# Nanobody mutations against the primosomal protein N' 3' DNA-binding domain

The target is the primosomal protein N' 3' DNA-binding domain-containing protein from Rhizobiaceae, possibly one domain of the full protein. Its sequence is: MTEATALLVAAVKFKWQKDDKTYDYFIPNGLAPLVEVGRKVVVETARGETTVEVVSIKSESEKAQKTILRIVEPEVADEGEKA

The binder is a nanobody, and both chains are numbered sequentially from their first residue. The starting design is: QVQLQESGGGLVQAGGSLRLSCAASGGIDKYQIMAWFRQAPGKAREFAAGIRWAGGSTDYEDSVKGRFTISRDNAKNTMYLQMNSLKPEDTAVYYCAAMFVPYDDYPIRPEDVDYWGKGTQVTVSS

Predicted structure:
């Protein structure tokens, strides 16, 4: 049974920012299991796609209007071995 | 390290006009929204007008729409607020604000402002 479920929201920060200000993006349902605090994700911005860091996850937002595009794969030691 | 300096405030009779200026320095190009907020005596600081650095789109609070015009001069890194047909209700301290938003439709709220100016007083007498 599929119902219209409100998307979770990631509060993200941009790398160039010195303060803790965050910006809200929706988490698509397909990415929700993969998004956690500390995760690097790719978002759309007015200047193109940008990698940001997830600072918190919340159930609603008055500000979010765009979604996370994809996650950035976490570093895994065996990936560095070109296996 | 963005610095904002307002000027142009003063006392004016109802029906008159003022033009406020906000000079910006210190890397303002990363902050894609500049805006004017105002705070009347005893009230919260409220959005009045905003302008996007790129593209130049503008937004206005309903009570000032048609009377106020926000604009900017990119060569001088200066934002302006032309205030016409002023009313006593427009009496407030006007604050220049700069904020980064990730995309065009992101809301403009005082809690999202990254840098504030010192404010300039506008007083409209009857």

Every structure and every outcome described here was computed; none was measured in an assay.

## Trial 1: valine 101 to isoleucine, tyrosine 103 to tryptophan, valine 113 to glutamate

All three mutations fell in CDR3 of the starting design, the first template. Tyr103 lay against the target's Tyr25, Gln65 and Lys66, and its side chain hydrogen-bonded to the backbone of Gln65. Val101 only grazed the target's Tyr23, and Val113 had no steady contact.

The variant came out behind in the prediction, so the starting design remained the template. No binding pose was predicted with confidence, which leaves the new contacts unknown. One plausible factor is that tryptophan cannot replace the tyrosine hydroxyl, but the three changes were not separated.

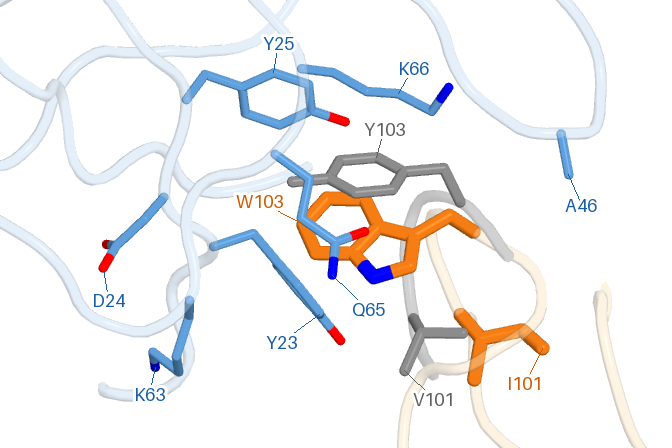
Tyrosine 103 to tryptophan and valine 101 to isoleucine, with the old side chains in gray, the new ones in orange and target residues including Tyr25, Gln65 and Lys66 in blue. These views use one predicted model apiece and draw its polar contacts as dashes; only those that persist from model to model count as bonds in the text.

## Trial 2: phenylalanine 100 to isoleucine, tyrosine 103 to valine, aspartate 104 to tyrosine

Phe100, also in CDR3, packed against the target's Phe14, Trp16 and Tyr23, and its backbone hydrogen-bonded to Tyr23. Tyr103 had the contacts described above, while Asp104 made only slight contact with the target's Ala46.

This triple mutant scored below the template in the prediction and was set aside. Again the model gave no pose to trust. Two aromatic rings had been exchanged for smaller aliphatic side chains, which probably weakened the packing, though the tyrosine at 104 may have contributed too.

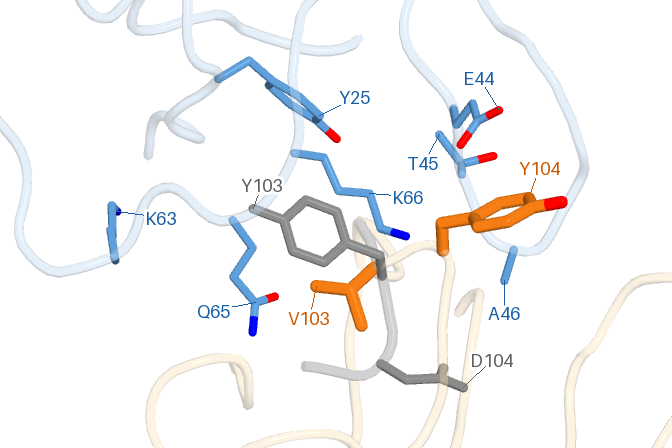
Tyrosine 103 to valine and aspartate 104 to tyrosine, near target residues including Tyr25, Ala46 and Gln65.

## Trial 3: aspartate 114 to serine

Asp114, near the end of CDR3, was in a mixed setting. It formed a salt bridge with the target's Lys21 but also sat close to the target's Asp19, which carries the same negative charge.

With serine there, the design came out far ahead in the prediction and became the new template. Ser114 hydrogen-bonded to Asp19. Nearby, the backbone of the binder's Glu111 gained a hydrogen bond to Lys21 as that of Asp112 lost one. The likely reason is charge: a neutral, polar side chain can sit beside Asp19 without repulsion, and that seems to have outweighed the lost salt bridge.

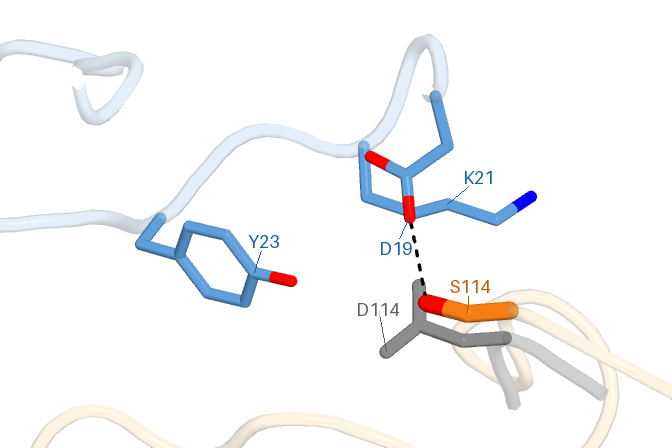
Aspartate 114 to serine, with the target's Asp19, Lys21 and Tyr23.

## Trial 4: lysine 30 to glutamate, tyrosine 31 to histidine, isoleucine 33 to leucine, arginine 109 to tyrosine

Three of these mutations were in CDR1 and one in CDR3. Lys30 and Tyr31 both packed on the target's Trp16, Ile33 had no steady target contact, and Arg109 formed a salt bridge with the target's Glu62.

Together they scored above the template in the prediction, and all four were carried forward. Glu30 now formed a salt bridge with the target's Arg47, His31 kept the packing on Trp16, and Tyr109 lay against the target's Lys63. Leu33 still touched nothing steadily. An acid facing Arg47 is a sensible charge match and may have helped, but the gain belongs to the group.

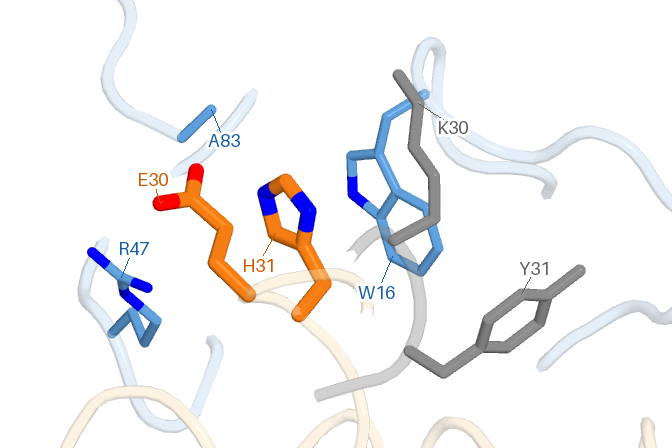
Tyrosine 31 to histidine and lysine 30 to glutamate near the target's Trp16, Arg47 and Ala83, with the old binder laid onto the new pose.

## Trial 5: glycine 55 to glutamate

Gly55 is in CDR2 and had no steady contact with the target.

The glutamate variant came out behind in the prediction, and the template did not change. Glu55 found no steady partner on the target either, so the contacts do not explain the drop.

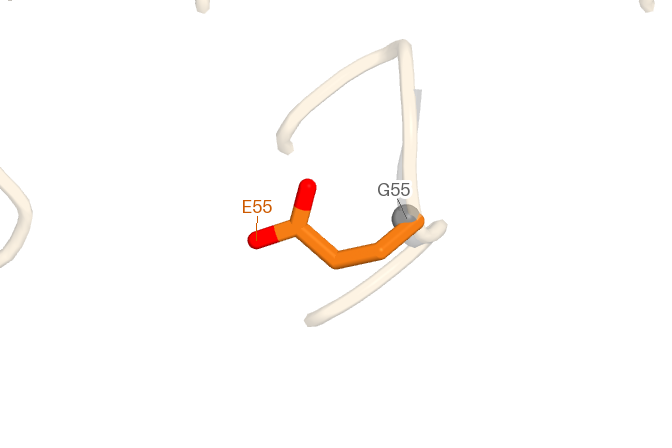
Glycine 55 to glutamate, with the old binder laid onto the new pose and no target residue close enough to be drawn.

## Trial 6: proline 102 to serine

Pro102, in the middle of CDR3, packed on the target's Phe14 and Tyr23, and its backbone hydrogen-bonded to the backbone of Ala46.

Serine at this position scored far below the template in the prediction and was not kept. The model could no longer place the binder with confidence. Serine is smaller and more polar than proline, so it probably offers too little nonpolar surface to the two aromatic target residues.

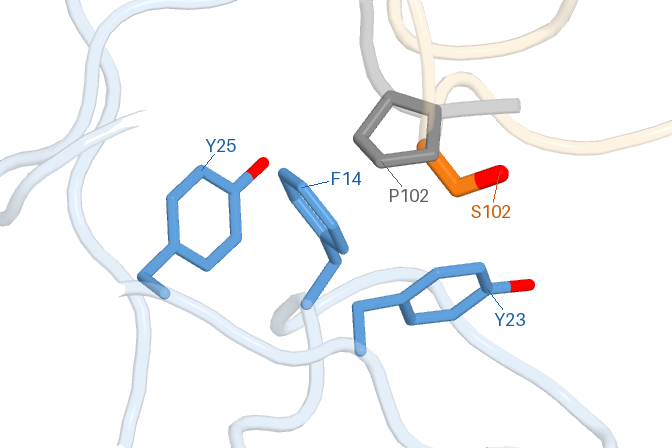
Proline 102 to serine, with the target's Phe14, Tyr23 and Tyr25.

## Trial 7: tryptophan 53 to phenylalanine, glycine 55 to glutamate, aspartate 104 to alanine

Trp53 and Gly55, both in CDR2, had no steady target contact. Asp104 in CDR3 made slight contact with the target's Ala46.

The combination came out behind in the prediction, leaving the template as it was. Phe53 remained without a steady contact, Glu55 came only marginally within reach of the target's Arg47, and Ala104 lost the light touch on Ala46. These small shifts do not identify a cause.

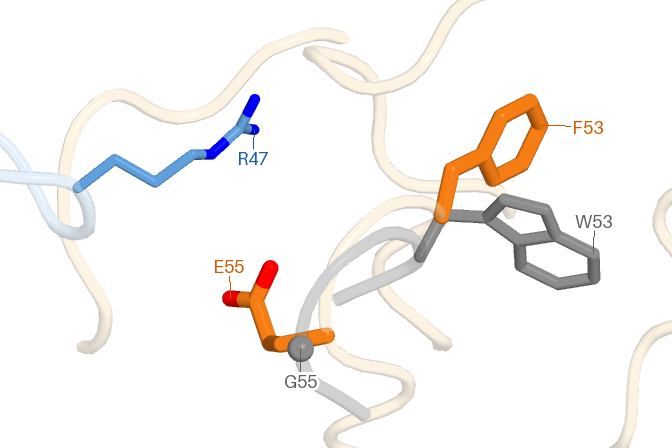
Glycine 55 to glutamate and tryptophan 53 to phenylalanine, with the target's Arg47.

## Trial 8: aspartate 104 to alanine

Here the change at 104 was made alone, removing the acidic side chain that lightly touched the target's Ala46.

It too scored below the template in the prediction and was dropped. Ala104 had no steady contact with the target. The loss of that slight contact may matter, but it is thin evidence for a full explanation.

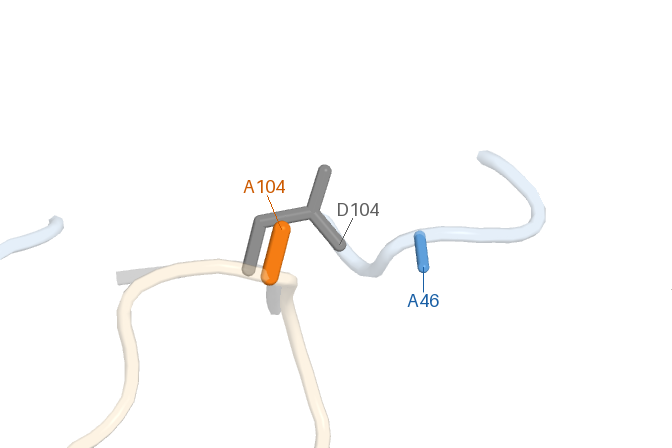
Aspartate 104 to alanine, with the target's Ala46.

## Trial 9: glutamate 30 to aspartate, tyrosine 106 to glycine, serine 114 to threonine

Each of these residues had a role in the template. Glu30 formed a salt bridge with the target's Arg47. Tyr106 packed on the target's Tyr23 and Lys63, and its side chain hydrogen-bonded to the backbone of Asp24. Ser114 hydrogen-bonded to Asp19.

The triple mutant came out far behind in the prediction, and the template stood. No dependable pose emerged. Glycine has no side chain with which to replace the tyrosine's packing, a likely part of the problem, but the other two changes cannot be excluded.

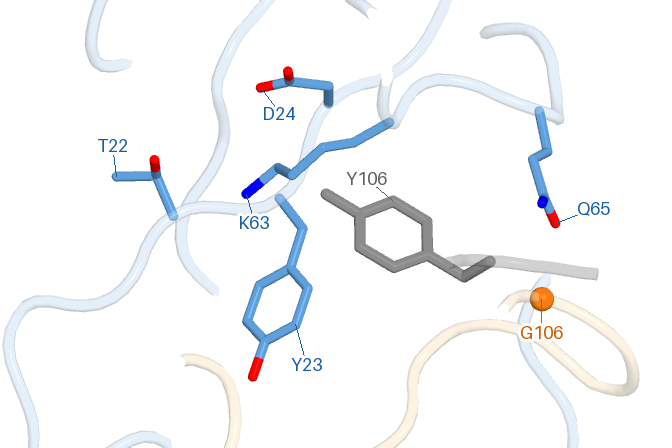
Tyrosine 106 to glycine, near target residues including Tyr23, Asp24 and Lys63.

## Trial 10: glutamine 32 to asparagine, tryptophan 53 to phenylalanine, isoleucine 108 to phenylalanine

These mutations were spread over CDR1, CDR2 and CDR3, and none of the three original residues had a steady target contact.

The variant scored above the template in the prediction, so all three changes were adopted. The new side chains made no steady contact themselves; the differences lay elsewhere. The backbone of Phe100 hydrogen-bonded to the target's Tyr23, Glu111 formed a salt bridge with Lys63, and Asp112 packed on Tyr23. In exchange, Tyr103 lost its side-chain hydrogen bonds to the backbones of Gln65 and Lys66, and Tyr106 lost the one to Asp24. An indirect effect on CDR3 is possible, but the contacts do not show how it arose.

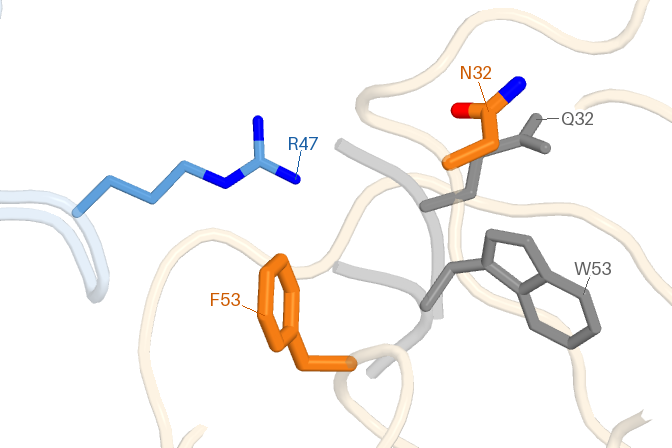
Glutamine 32 to asparagine and tryptophan 53 to phenylalanine, with the target's Arg47.

## Trial 11: phenylalanine 100 to tryptophan, aspartate 105 to serine, serine 114 to alanine

Phe100 packed on the target's Phe14, Trp16 and Tyr23 and hydrogen-bonded to Tyr23 through its backbone. Asp105 made slight contact with Gln65 and Lys66, and Ser114 hydrogen-bonded to Asp19.

This set came out far behind in the prediction and was discarded, with no pose reliable enough to interpret. Alanine cannot make the serine's side-chain hydrogen bond, and tryptophan may be too bulky for the phenylalanine's place. Neither effect was isolated.

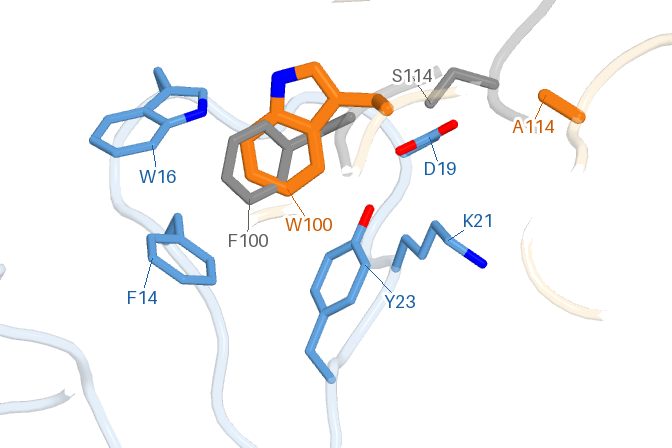
Phenylalanine 100 to tryptophan and serine 114 to alanine, near target residues including Phe14, Trp16 and Asp19.

## Trial 12: histidine 31 to tyrosine, tyrosine 109 to arginine, serine 114 to aspartate

All three mutations restored residues from the starting design. In the template, His31 packed on the target's Trp16 and Arg47 and hydrogen-bonded to Arg47, Tyr109 packed on Lys63, and Ser114 hydrogen-bonded to Asp19.

The reversions scored far below the template in the prediction, and the template was retained. The predicted pose was not trustworthy. Two of the changes plausibly brought like charges together: aspartate 114 near Asp19, and arginine 109 near Lys63.

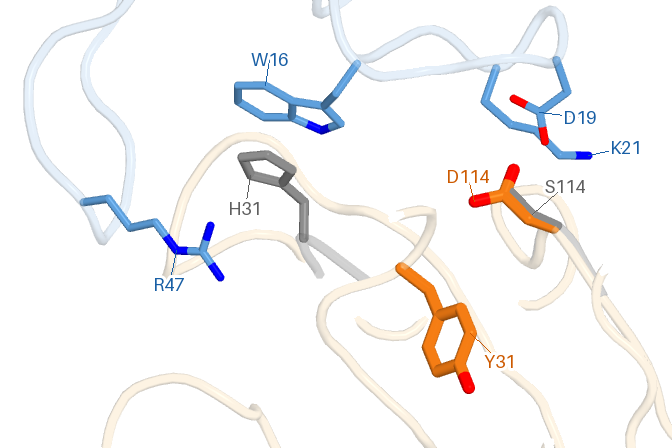
Serine 114 to aspartate and histidine 31 to tyrosine near the target's Trp16, Asp19, Lys21 and Arg47, with the variant laid onto the earlier design's pose.

## Trial 13: aspartate 112 to glutamate

Asp112, in CDR3, packed on the target's Tyr23 and formed a salt bridge with Lys63. Glutamate carries the same charge on a longer side chain.

That modest change came out far behind in the prediction, so aspartate stayed. Glu112 kept the salt bridge but not the packing on Tyr23, and the backbones of Glu111 and Val113 lost their hydrogen bonds to the target's Lys21. The extra length probably disturbed this stretch of the loop, which suggests that charge alone is not enough here.

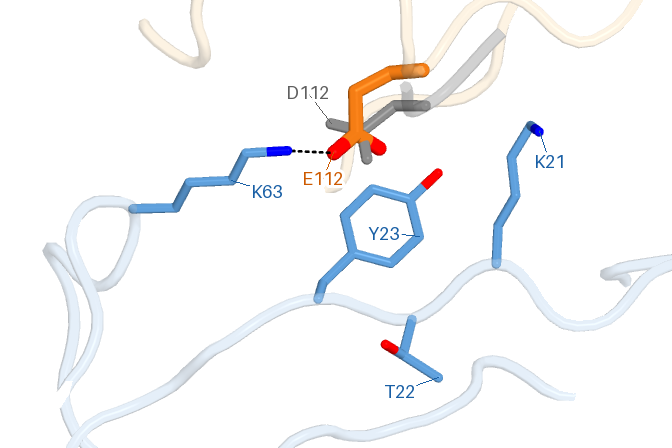
Aspartate 112 to glutamate, with the target's Lys21, Thr22, Tyr23 and Lys63.

## Trial 14: proline 107 to glutamine

Pro107 in CDR3 made only slight contact with the target's Gln65.

Glutamine scored far below the template in the prediction and was rejected. Its own contact with Gln65 was just as slight. Asp105 gained a salt bridge with the target's Lys66, but His31 no longer packed on Trp16 and the backbone of Glu111 lost its hydrogen bond to Lys21. Proline is more rigid than glutamine, so a change in the loop's shape is possible, though the contacts alone do not account for so large a drop.

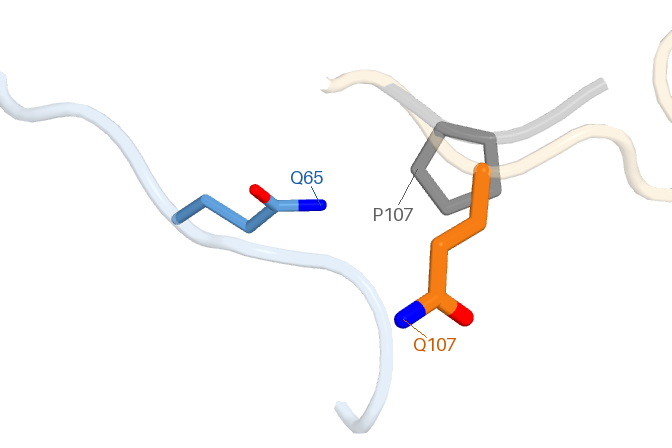
Proline 107 to glutamine, with the target's Gln65.

## Trial 15: valine 113 to isoleucine

Val113, near the end of CDR3, hydrogen-bonded to the target's Lys21 through its backbone.

The slightly larger isoleucine came out behind in the prediction, and valine was kept. Ile113 only brushed Lys21. Glu30 gained packing and a hydrogen bond with Trp16, and Tyr103 regained its hydrogen bond to the backbone of Gln65. Against that, His31 lost its packing on Trp16, and Glu111 lost both its backbone hydrogen bond to Lys21 and its salt bridge with Lys63. The added bulk may have disturbed the contacts around Lys21.

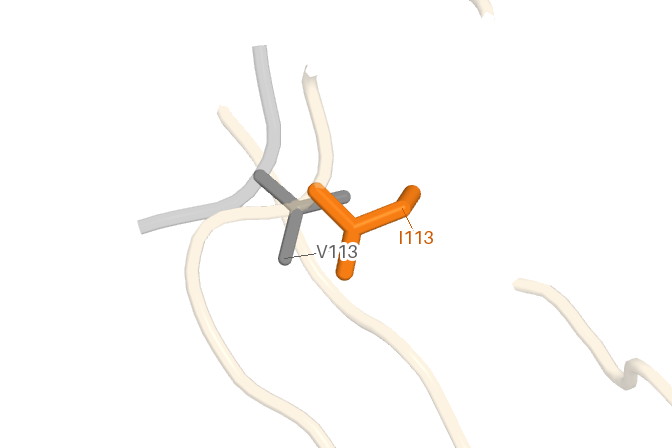
Valine 113 to isoleucine, with no target residue close enough to be drawn.

## Trial 16: tyrosine 106 to leucine

Tyr106 packed on the target's Tyr23. This trial tested a nonpolar but non-aromatic replacement on its own.

Leucine scored far below the template in the prediction, and tyrosine remained. The model offered no confident pose. Leucine is hydrophobic but has neither an aromatic ring nor a hydroxyl, so greasiness alone was apparently not sufficient.

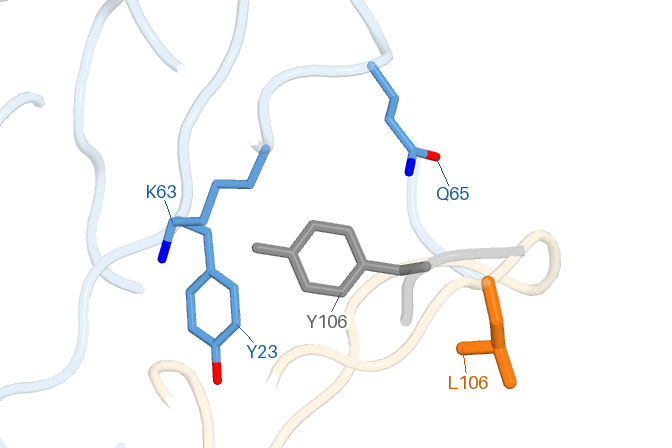
Tyrosine 106 to leucine, with the target's Tyr23, Lys63 and Gln65.

## Trial 17: histidine 31 to alanine, phenylalanine 53 to arginine, phenylalanine 100 to leucine, tyrosine 103 to phenylalanine

His31 and Phe100 had the contacts already described, Phe53 had none that were steady, and Tyr103 packed on the target's Tyr25, Thr45, Gln65 and Lys66.

The quadruple mutant came out far behind in the prediction, and the template was unchanged. Here the losses could be seen. Ala31 had no steady contact, Arg53 sat near the like-charged Arg47, Leu100 kept Trp16 but not Phe14 or Tyr23, and Phe103 kept only Gln65 and Lys66. Ser114 also lost its hydrogen bond to Asp19. New salt bridges from Asp105 to Lys66 and from Asp112 to Lys21 did not compensate. Reduced aromatic packing and added repulsion probably both counted, in unknown shares.

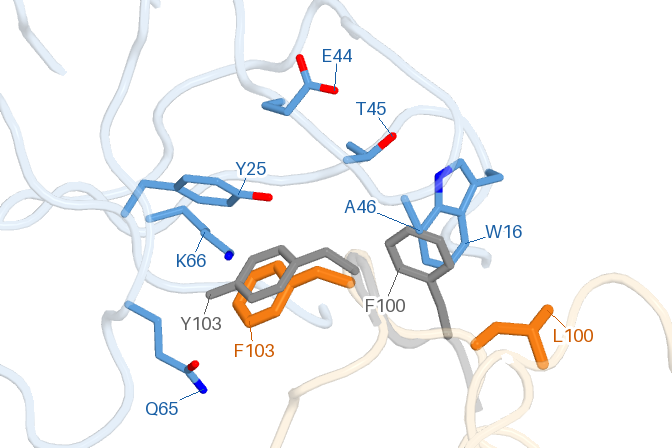
Tyrosine 103 to phenylalanine and phenylalanine 100 to leucine, near target residues including Trp16, Tyr25 and Gln65.

## Trial 18: proline 102 to glutamate, tyrosine 106 to lysine, tyrosine 109 to asparagine

Pro102 packed on the target's Phe14 and Tyr23 and paired through its backbone with that of Ala46. Tyr106 packed on Tyr23, and Tyr109 on Lys63.

The variant scored far below the template in the prediction and went no further, with no credible pose. Charged or polar side chains had replaced three that packed against the target, a poor exchange next to Phe14 and Tyr23, though the individual contributions are unknown.

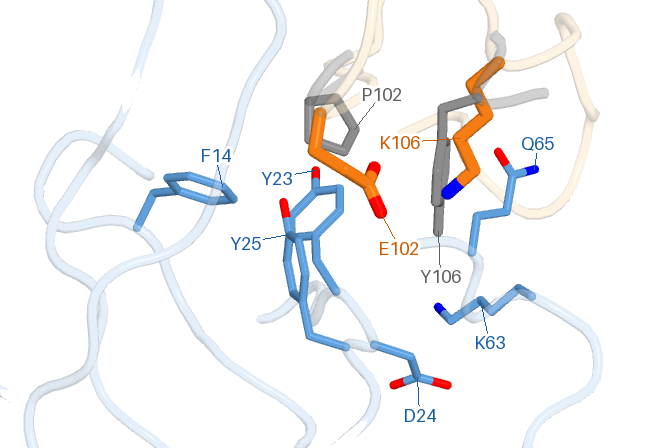
Proline 102 to glutamate and tyrosine 106 to lysine, near target residues including Phe14, Tyr23 and Lys63.

## Trial 19: valine 113 to tryptophan

The backbone of Val113 hydrogen-bonded to the target's Lys21, and this mutation put a much larger aromatic side chain at the same position.

It came out far behind in the prediction, so valine stayed in place. No pose was predicted with confidence. Tryptophan is probably too large for this site.

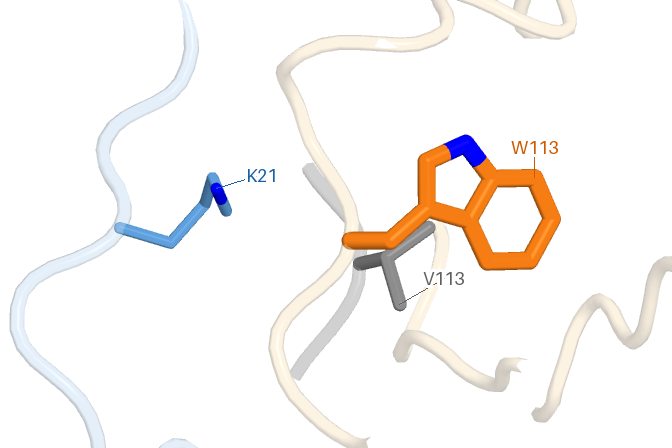
Valine 113 to tryptophan, with the target's Lys21.

## The final design

The best design overall was the template set in trial 10, which carries the mutations from trials 3, 4 and 10. It came out far ahead of the starting design in the prediction, and its modelled interface is moderately confident. Its sequence is: QVQLQESGGGLVQAGGSLRLSCAASGGIDEHNLMAWFRQAPGKAREFAAGIRFAGGSTDYEDSVKGRFTISRDNAKNTMYLQMNSLKPEDTAVYYCAAMFVPYDDYPFYPEDVSYWGKGTQVTVSS

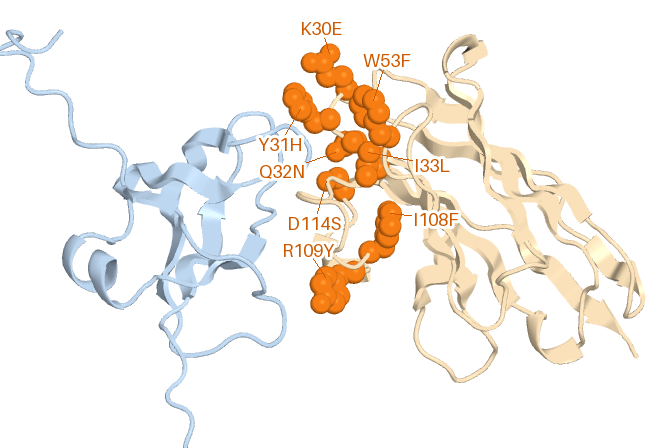
The whole final complex, with the target in pale blue, the binder in pale orange and the side chains that differ from the start as orange spheres.

## What this target wants from a binder

The predictions favor a CDR3 that sets nonpolar and aromatic side chains against the target's Phe14, Trp16 and Tyr23. Proline 102 and tyrosine 106 have the clearest support, since replacing either one alone was costly. Phenylalanine 100 and tyrosine 103 appear to do similar work, but they were only ever changed in combination.

Charge needs placing with care. Beside the target's Asp19, position 114 favors a small, neutral, hydrogen-bonding serine over aspartate; threonine and alanine appeared only in failed combinations. Near the target's Lys21 and Lys63, aspartate 112 suits the site better than glutamate, despite their equal charge. In CDR1, glutamate 30 and histidine 31 make plausible partners for Arg47 and Trp16, and tyrosine 109 for Lys63, but their benefit was seen only as a group.

Some positions with little side-chain contact are still sensitive. The predictions favor keeping valine 113, where larger side chains did worse, along with proline 107, aspartate 104 and glycine 55. Position 53 is unresolved: phenylalanine appeared in both a better and a worse combination.

What to avoid, then, is acid beside Asp19, extra positive charge near Arg47 or Lys63, polar replacements at proline 102, non-aromatic ones at tyrosine 106, and added bulk at valine 113.